# Editing a nanobody against a Microbacterium testaceum anaerobic dehydrogenase

The starting design is a nanobody that rests all three CDRs and part of its framework on an anaerobic dehydrogenase, typically selenocysteine-containing, from Microbacterium testaceum. Structures and outcomes alike are computed: a predicted interface score, not an assay, settles each comparison.

Target sequence, possibly a single domain: MAAGKKRKGKRVDVEFKNTALTDALQTQDMAAIAFALRHGPTVVPLMRAGDADNPLDMGEVWTYRDPNTGQLALLLFSDAAHKPATLPPHIALQSPQWLRTFLGMHEEELTTVFIDIAGPHPIQASPADLIAALDA

Starting design: QVQLVESGGGLVQPGGSLRLSCAASGFTFSIALMSWVRQAPGEGFEWVSSIFPGGFTIDGDSAKGRFTTSRDDAKNTLYLQMSNLQPEDTGVYYCATFGRYSAGGSFDSWGQGTQVTVSS

This is the structural model for those sequences.
């Protein structure tokens, strides 16, 4: 909590890149994807600019809802620059611990997680498969 | 056996229009994320657009305002309507769907592509 207040002058979120995850997705190396998810943050789109350090509420995170089935998908990006302009401009860099907790809390609501859908190397996963990757 | 077959490419003049189609089989199309990706001669792949199950689209910078991605789940077909084409749009256009993360591997599938050439 206290650490975030001392670094106001940096725009780290706008330029952030989890290079290990980007590279692992490009090669489709599942062990490397799991390793990158455990050891670096991911970019999470938000519904609004907020002051929550750890937004665990589904309503704070931008999710896609399929209008035909009602099923929800979480979007993650390895690179802040890869977030498409179509989505709201608000993002958070979220730790592997946040991702593990969020997926566990919302696994009955979330059907799918997509990673890097604004590029040629997206991947999708169930919350259960990502939890397993994070717990490995 | 996932199959993706693109069609509708061709030679057009600058300012022209084309409609690309992608016939899909071998998977449940209606729940799949689908994308258009292109490659200009001698260049890497450029993401054009993605379309979610249910029809929500996200467009790349090159597509915004000029290209419209749509899907017809009853026909298992993905479409790309292109307008105001310019020479920079020349390339091979691929339809793609992407596999699921699993400890056993990934199953990305791309079509063979359809050539779009924009030239006077």
């Amino acid at each position: 909590m206290a650490a975030g207040k001392k670094r106001k002058g940096k725009r780290v979120d706008v330029e952030f890149k989890n290079t290990a995850l980007t590279d692992a997705l490009q090669t489709q190396d599942m062990a490397a994807i799991a390793f990158a998810l455990r050891h670096g943050p991911t970019v999470v789109p938000l519904m609004r600019a907020g002051d929550a350090d750890n937004p665990l509420d589904m309503g704070e995170v931008w999710t896609y809802r399929d209008p035909n089935t009602g099923q929800l998908a979480l979007l993650l990006f390895s690179d802040a620059a890869h977030k498409p302009a179509t989505l709201p401009p608000h993002i958070a860099l979220q730790s592997p611990q946040w991702l593990r907790t969020f997926l566990g809390m919302h696994e009955e609501e979330l059907t799918t997680v997509f990673i890097d859908i604004a590029g040629p190397h997206p991947i999708q996963a169930s919350p259960a498969d990502l939890i397993a990757a994070l717990d490995a | 056996q996932v199959q993706l077959v693109e069609s509708g490419g061709g030679l057009v003049q600058p300012g022209g229009s084309l409609r690309l189609s992608c016939a899909a089989s071998g998977f449940t199309f209606s729940i799949a994320l689908m994308s258009w990706v292109r490659q200009a001669p001698g260049e890497g792949f450029e993401w054009v657009s993605s379309i979610f199950p249910g029809g929500f689209t996200i467009d790349g910078d090159s597509a915004k305002g000029r290209f419209t991605t749509s899907r017809d789940d009853a026909k298992n077909t993905l479409y790309l309507q292109m307008s105001n084409l310019q020479p920079e749009d020349t390339g091979v256009y691929y339809c793609a769907t992407f596999g699921r993360y699993s400890a056993g591997g990934s199953f990305d599938s791309w079509g063979q592509g359809t050539q779009v050439t924009v030239s006077s």

Numbering is sequential along each chain and follows no antibody scheme. CDR2 lies against target Trp62, Tyr64, Leu75, Phe114 and Ile117, and CDR1 also reaches the last two. The framework cradles the target loop around Pro120. CDR3 pairs its backbone with target Gln124 and covers a largely nonpolar patch around Met30, Ile123 and Ala133. Each round edits the best design so far, called the parent.

## Round 1: P53R, G54L, F98W and Y101A

Binder Pro53 makes a backbone hydrogen bond to target Tyr64, Gly54 grazes the adjoining loop, and Phe98 meets target Pro122. Binder Tyr101 covers the Met30 patch and pairs with the target's Gln124 backbone.

The variant falls far behind in the prediction and cannot be placed reliably. Removing the broad tyrosine contact is a plausible cause, though any of the edits could contribute.

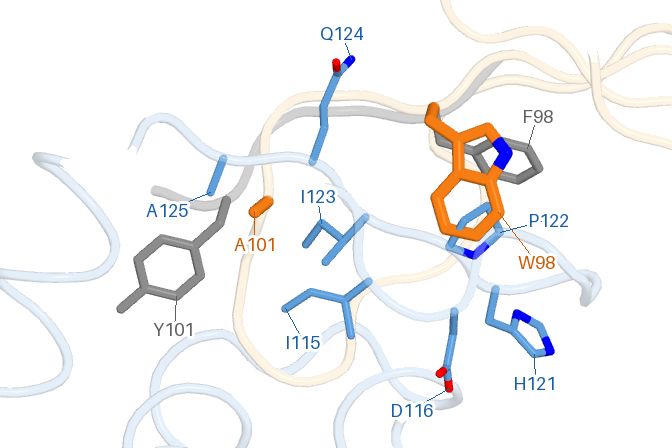
Y101A and F98W laid onto the parent's pose near target Pro122, Ile123 and Gln124, with old side chains gray, new ones orange and target residues blue. These views use one predicted model apiece and draw its polar contacts as dashes; the description keeps to bonds found in a majority of the models.

## Round 2: D108N

Binder Asp108, in CDR3, hydrogen-bonds to target Gln28. With the neutral amide, computed binding is about unchanged, and the parent stays. Asn108 touches Gln28 without the bond, and binder Tyr101 loses target Ile33. Neither the charge nor that bond appears essential.

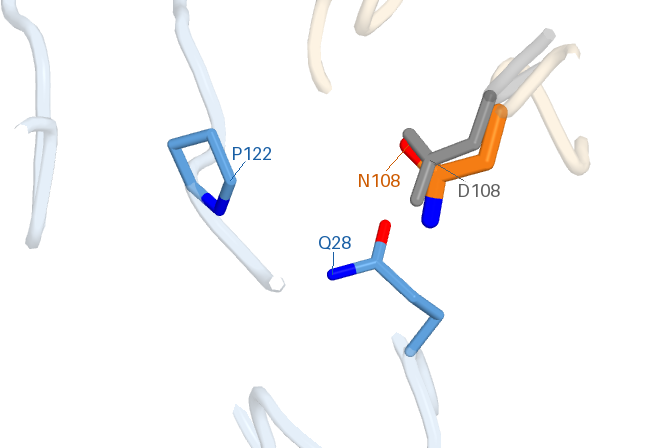
D108N beside target Gln28 and Pro122.

## Round 3: F52D

Binder Phe52, in CDR2, sits among target Tyr64, Leu75, Phe114 and Ile117. Aspartate is far inferior by the score, and no dependable pose emerges. The likely reason is that a short carboxylate cannot fill the ring's space and is costly to strip of water among hydrophobic side chains.

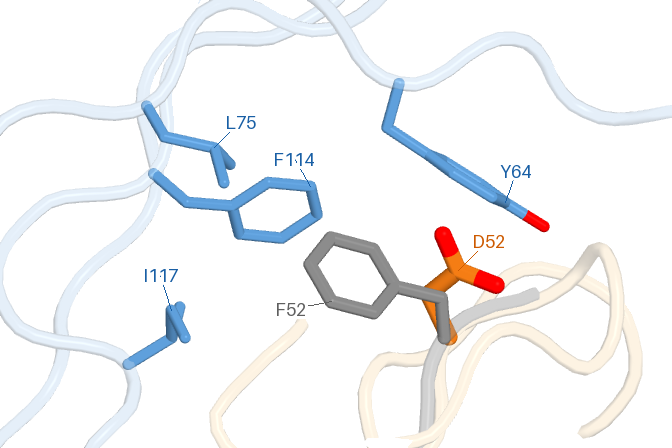
F52D laid onto the parent's pose among target Tyr64, Leu75, Phe114 and Ile117.

## Round 4: L33A

Binder Leu33, in CDR1, leans on target Phe114 and Ile117. Computed binding goes up with alanine, and L33A is carried forward.

Ala33 keeps only the Phe114 contact. Binder Asp108 now reaches target Gln28 through a backbone hydrogen bond, while binder Tyr101 loses target Ile123. A smaller side chain may relieve crowding, but the contacts alone do not explain the gain.

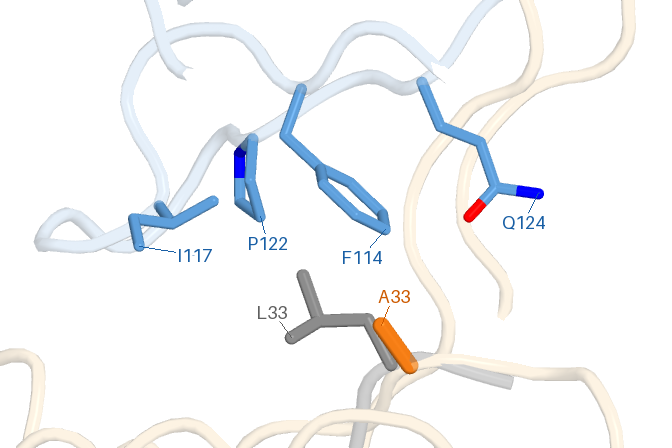
L33A near target Phe114 and Ile117.

## Round 5: G105F

Binder Gly105, in CDR3, only brushes target Met30. Phenylalanine comes out behind in the prediction. Its contact with Met30 is just as marginal, so the ring adds bulk without useful packing, perhaps because binder Tyr101 already occupies the nearby patch.

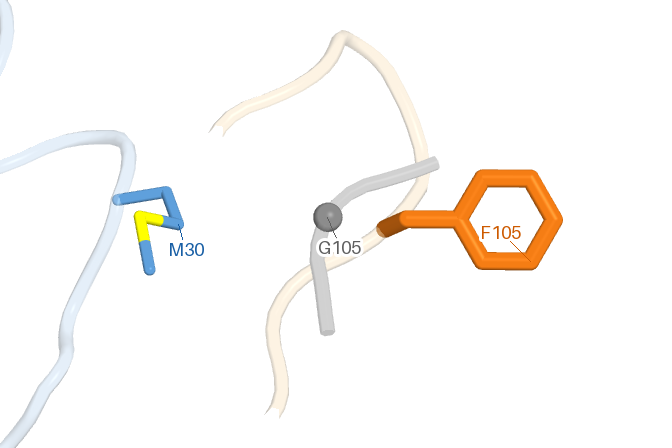
G105F beside target Met30.

## Round 6: G105V

The same glycine at the edge of target Met30 becomes valine. Computed binding goes down sharply. Val105 finds no lasting partner and binder Asp108 loses its bond to target Gln28, although binder Phe56 gains target Trp62 and Leu87. A branched residue may disturb a loop shape that glycine allows.

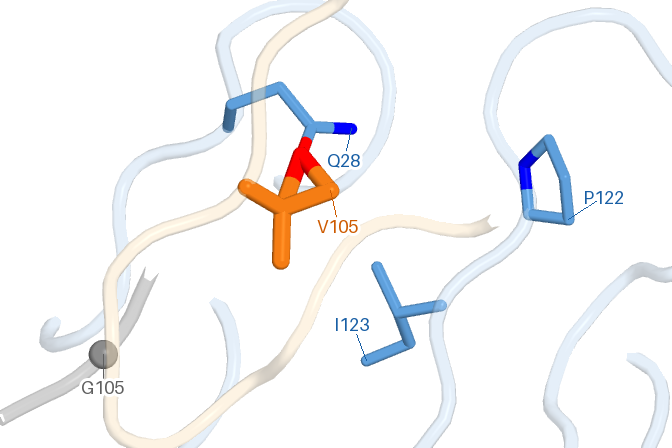
G105V, with the parent laid onto the new pose, near target Gln28, Pro122 and Ile123.

## Round 7: F98L

In this parent, binder Phe98 in CDR3 contacts target Phe114, Ile117, Pro122, Ile123 and Gln124. Leucine is superior by the score, so F98L joins L33A.

Leu98 retains all these partners except Ile123. Binder Trp47 gains target Pro120, and binder Ser50 and Ile58 pack against target Ile117, while binder Gly99 loses a backbone bond to target Pro122. The smaller hydrophobic residue may let neighboring surfaces settle closer.

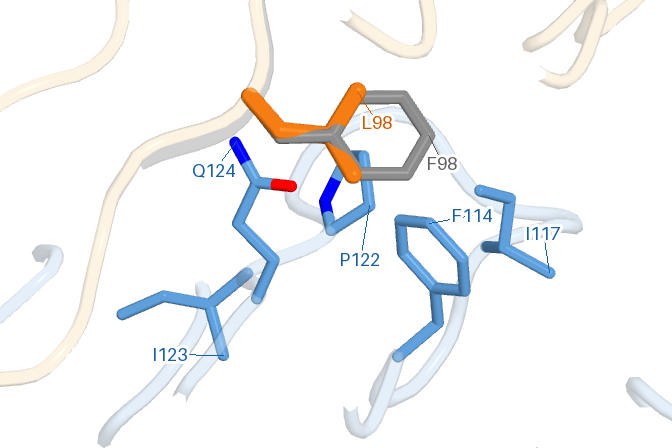
F98L among target Phe114, Ile117, Pro122, Ile123 and Gln124.

## Round 8: Y101R, A103S, G105F and S106L

Binder Tyr101 holds the Met30 patch and pairs with target Gln124. Further along CDR3, Ala103 has no stable contact, Gly105 skims target Met30, and Ser106 skims target Gln28 and Met30. The combination comes out ahead in the prediction, and all four edits are kept.

CDR3 rearranges. Arg101 makes no steady contact, Ser103 grazes target Met30, and Phe105 covers target Met30, Ile123, Ala125, Leu130 and Ala133. Backbone pairing with Gln124 passes from binder positions 99 and 101 to Leu106. Binder Arg100 gains a hydrogen bond to target Gln28, and binder Phe107 gains target Ile33 and Ile123.

G105F was unfavorable alone, so its ring may need the space that Tyr101 vacates. No single edit can be credited.

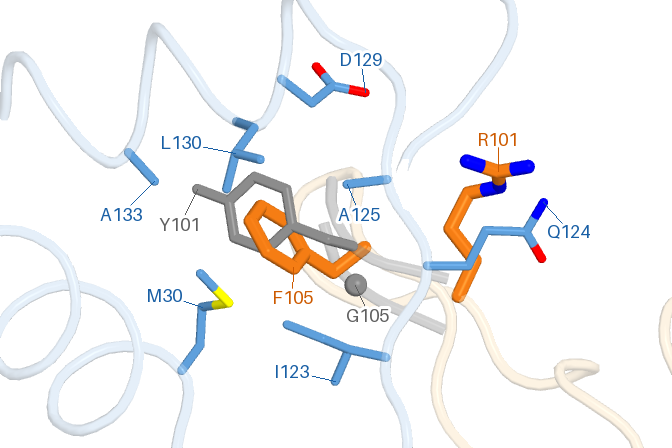
Y101R and G105F, with the parent laid onto the new pose, near target Met30, Ile123, Leu130 and Ala133.

## Round 9: F52V, I58W, F105L and L106Q

Binder Phe52 fills the cluster around target Leu75, and binder Ile58 meets target Pro84, Thr86, Ile117 and Ala118. In CDR3, Phe105 covers the Met30 patch and Leu106 pairs with target Gln124.

This set is inferior by the score. Val52 loses Leu75, which Trp58 picks up along with a hydrogen bond to Thr86. Leu105 trades target Met30 and Ala125 for Ile33, and Gln106 preserves the pairing. Losing both phenyl rings may outweigh what tryptophan adds.

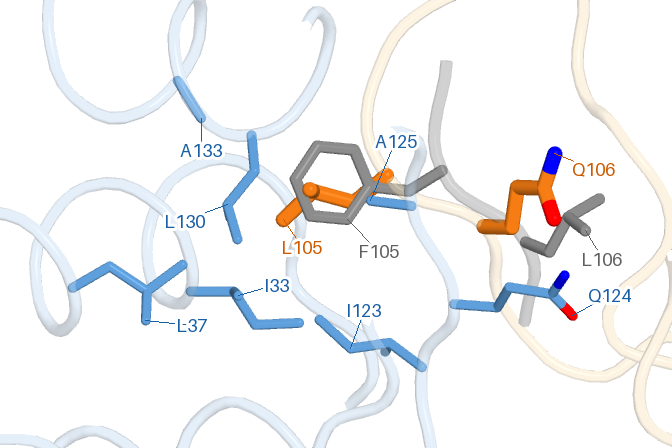
F105L and L106Q near target Ile33, Ile123, Gln124 and Leu130.

## Round 10: D59G

Binder Asp59, in CDR2, lightly touches target Pro84 and Thr86. Glycine comes out about level in the prediction and is not adopted. It still grazes Thr86, and the acidic side chain seems to contribute little at this rim.

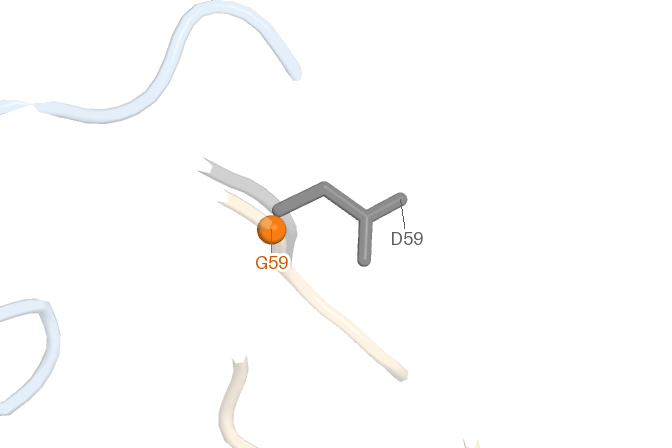
D59G, with no target residue close enough to be drawn.

## Round 11: G54D, F56G, F105Y and D108L

In CDR2, Gly54 skims the target's Asp66 loop, and Phe56 rests on target Trp62, Tyr64, Thr86 and Leu87. Binder Phe105 covers the Met30 patch, while Asp108 bonds to target Gln28 and His121 and touches Pro122.

Computed binding goes down steeply, and the nanobody sits differently. Asp54 and Gly56 hold no contacts, Tyr105 moves to target Gln124, and Leu108 lands on target Pro84 and Thr86. Loss of the Phe56 ring may help unseat CDR2, but its effect is not isolated.

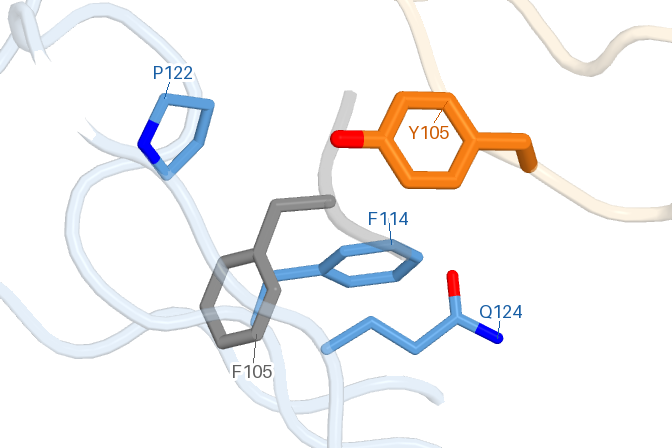
F105Y, with the parent laid onto the new pose, near target Phe114, Pro122 and Gln124.

## Round 12: L106F

Binder Leu106 lies against target Gln124 and pairs with its backbone. Phenylalanine is about equal by the score, so leucine stays. Both interactions persist, suggesting that this position works mainly through its backbone.

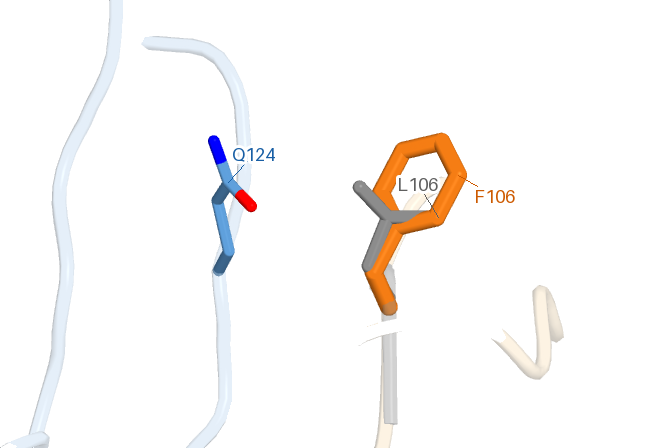
L106F beside target Gln124.

## Round 13: P53W, S103G, F105Y and L106V

Binder Pro53 bonds to target Tyr64. In CDR3, Ser103 grazes target Met30, Phe105 covers the surrounding patch, and Leu106 pairs with target Gln124.

The prediction puts this variant far behind. Trp53 keeps the backbone bond and adds target Asp66, Thr112 and Phe114; Gly103 brushes target Asp129, and Val106 stays paired. Tyr105 gains target Ile33 but loses Leu130 and Ala133. Its hydroxyl may suit that nonpolar site poorly, although altered loop flexibility could also matter.

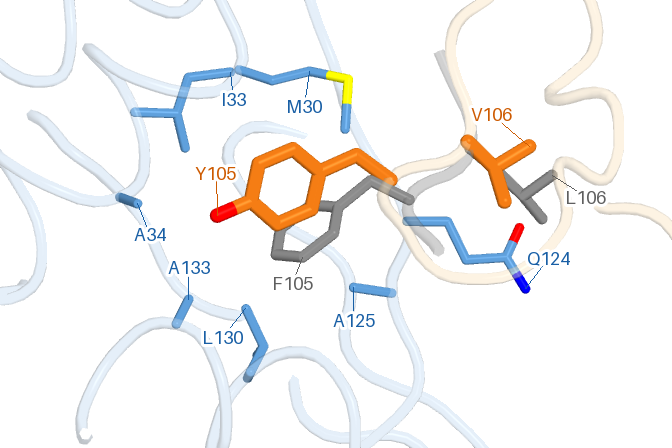
F105Y and L106V near target Met30, Ile33, Gln124 and Leu130.

## Round 14: A33P, P53E, I58P and S103A

Binder Ala33 touches target Phe114, and binder Pro53 bonds to target Tyr64. The binder's Ile58 bridges the target's Pro84 and Ile117 loops, while its Ser103 grazes target Met30.

The result is far inferior by the score. In a changed pose, Pro33 meets target Trp62, Pro58 meets target Met47 and Pro88, Glu53 skims target Arg65, and Ala103 has no stable partner. The new prolines may distort the backbone supporting CDR1 and CDR2.

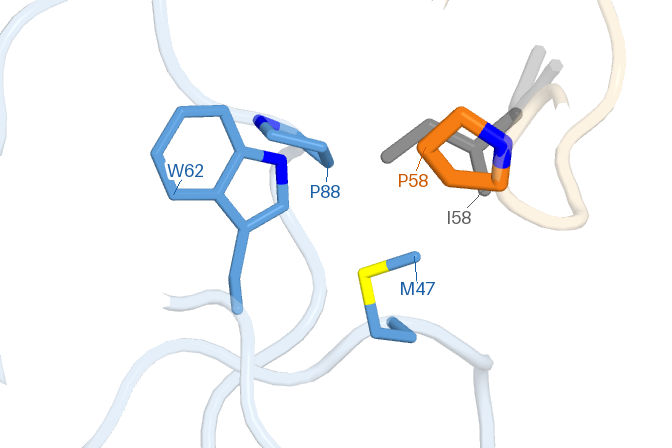
I58P, with the parent laid onto the new pose, near target Met47, Trp62 and Pro88.

## Round 15: F52V, G55L, D59Y and L98F

In CDR2, Phe52 fills its hydrophobic cluster, Gly55 grazes target Tyr64, and Asp59 grazes target Pro84 and Thr86. Binder Leu98 meets target Phe114 and Pro122 through Gln124.

Computed binding goes down by a wide margin. Val52 retains only Tyr64, Leu55 meets target Trp62 and Tyr64, and binder Phe56 loses Trp62 and Thr86. Tyr59 makes no lasting contact, while Phe98 adds target Ile117. Shrinking position 52 and reversing the favorable F98L edit probably both contribute.

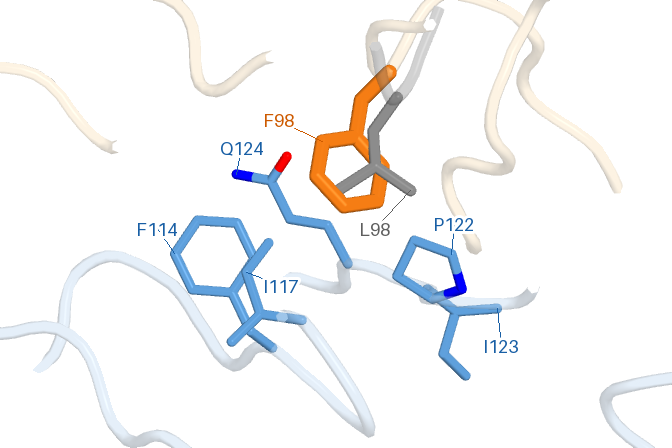
L98F among target Phe114, Ile117, Pro122, Ile123 and Gln124.

## Round 16: G54A, G55L, F105I and D108E

Binder Gly54 and Gly55 sit at the edge of target Tyr64. In CDR3, Phe105 covers the Met30 patch and Asp108 bonds to target Gln28 and His121.

The variant comes out far behind in the prediction, with a placement too uncertain for contacts to explain why. Strain in the glycine turn and loss of the ring at 105 are both candidates.

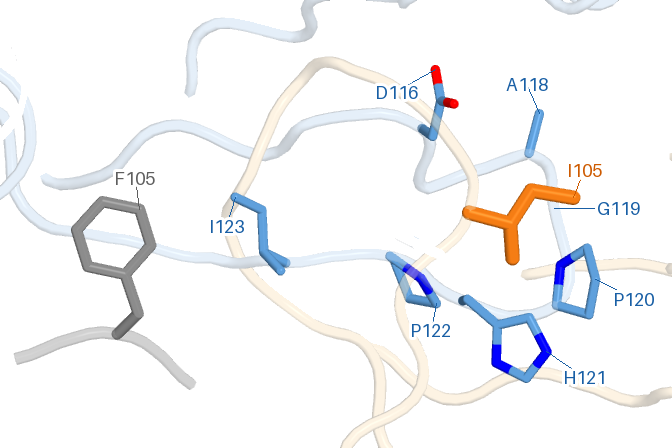
F105I laid onto the parent's pose, with target Pro120, His121, Pro122 and Ile123.

## Round 17: S50Y, G54N, G55W and L106I

Binder Ser50 hydrogen-bonds to the backbone of target Ile117. Binder Gly54 and Gly55 skim the Tyr64 region, and Leu106 pairs with target Gln124.

By the score, this set is far inferior. Tyr50 touches Ile117 without the bond, Trp55 finds no steady partner, and Ile106 stays paired. Asn54 bonds to target Asp66 and Asn68, but binder Val37 loses target Pro120, and binder Phe56 and Ile58 lose target Thr86. Added bulk in CDR2 may disrupt more than the new bonds repay.

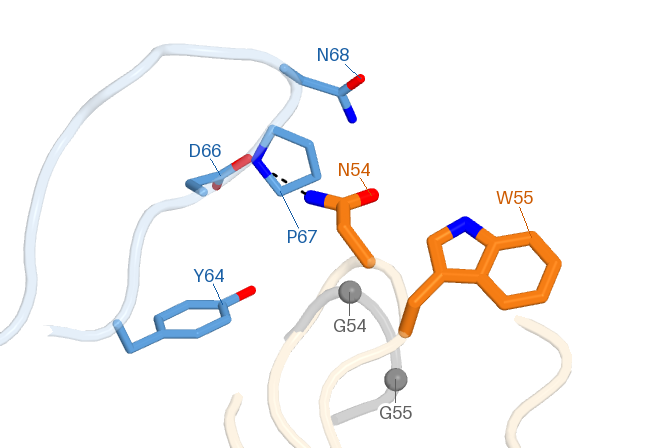
G54N and G55W near target Tyr64, Asp66, Pro67 and Asn68.

## Round 18: F107R

Binder Phe107, in CDR3, contacts target Gln28, Met30, Ile33 and Ile123. Computed binding holds about steady with arginine, and the parent is retained.

Arg107 keeps Gln28 and Met30, binder Arg101 gains a salt bridge to target Asp129, and binder Phe105 trades target Leu130 for Leu37. Binder Arg100 and Asp108 lose their bonds to Gln28. These gains and losses may roughly cancel.

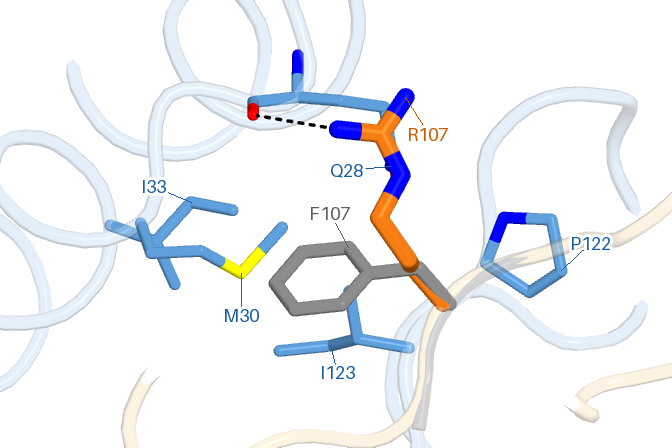
F107R near target Gln28, Met30, Ile33 and Ile123.

## The design with L33A, F98L, Y101R, A103S, G105F and S106L

The best design is the one formed in round 8. It is far superior to the start by the score, and its interface is predicted with confidence.

Final sequence: QVQLVESGGGLVQPGGSLRLSCAASGFTFSIAAMSWVRQAPGEGFEWVSSIFPGGFTIDGDSAKGRFTTSRDDAKNTLYLQMSNLQPEDTGVYYCATLGRRSSGFLFDSWGQGTQVTVSS

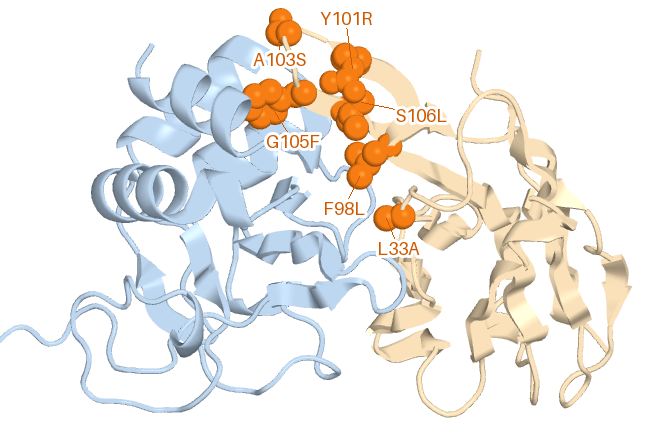
The final complex, with the target pale blue, the binder pale orange and side chains that differ from the start as orange spheres.

## What this target wants from a binder

The predictions favor hydrophobic cover on two target surfaces. Around target Tyr64 and Phe114, binder Phe52 supplies a central ring, flanked by Phe56, Ile58 and the small hydrogen-bonding Ser50. Nearby, smaller residues are preferred: alanine over leucine at binder position 33, and leucine over phenylalanine at 98. On the target's Met30 patch, the favored arrangement uses binder Phe105, but only with the accompanying CDR3 edits.

The favored pose also pairs binder position 106 with the target's Gln124 backbone, where leucine and phenylalanine serve about equally. Nonpolar framework residues Val37, Phe45, Trp47 and Trp110 hold the target's Pro120 loop. Binder positions 59, 107 and 108 each tolerate the single edit tried.

The predictions argue against aspartate at binder position 52, and against enlarging 105 while Tyr101 holds the patch. They also disfavor every variant that alters the binder's Pro53–Gly54–Gly55 turn or puts prolines at 33 and 58, although those edits only occur in combinations.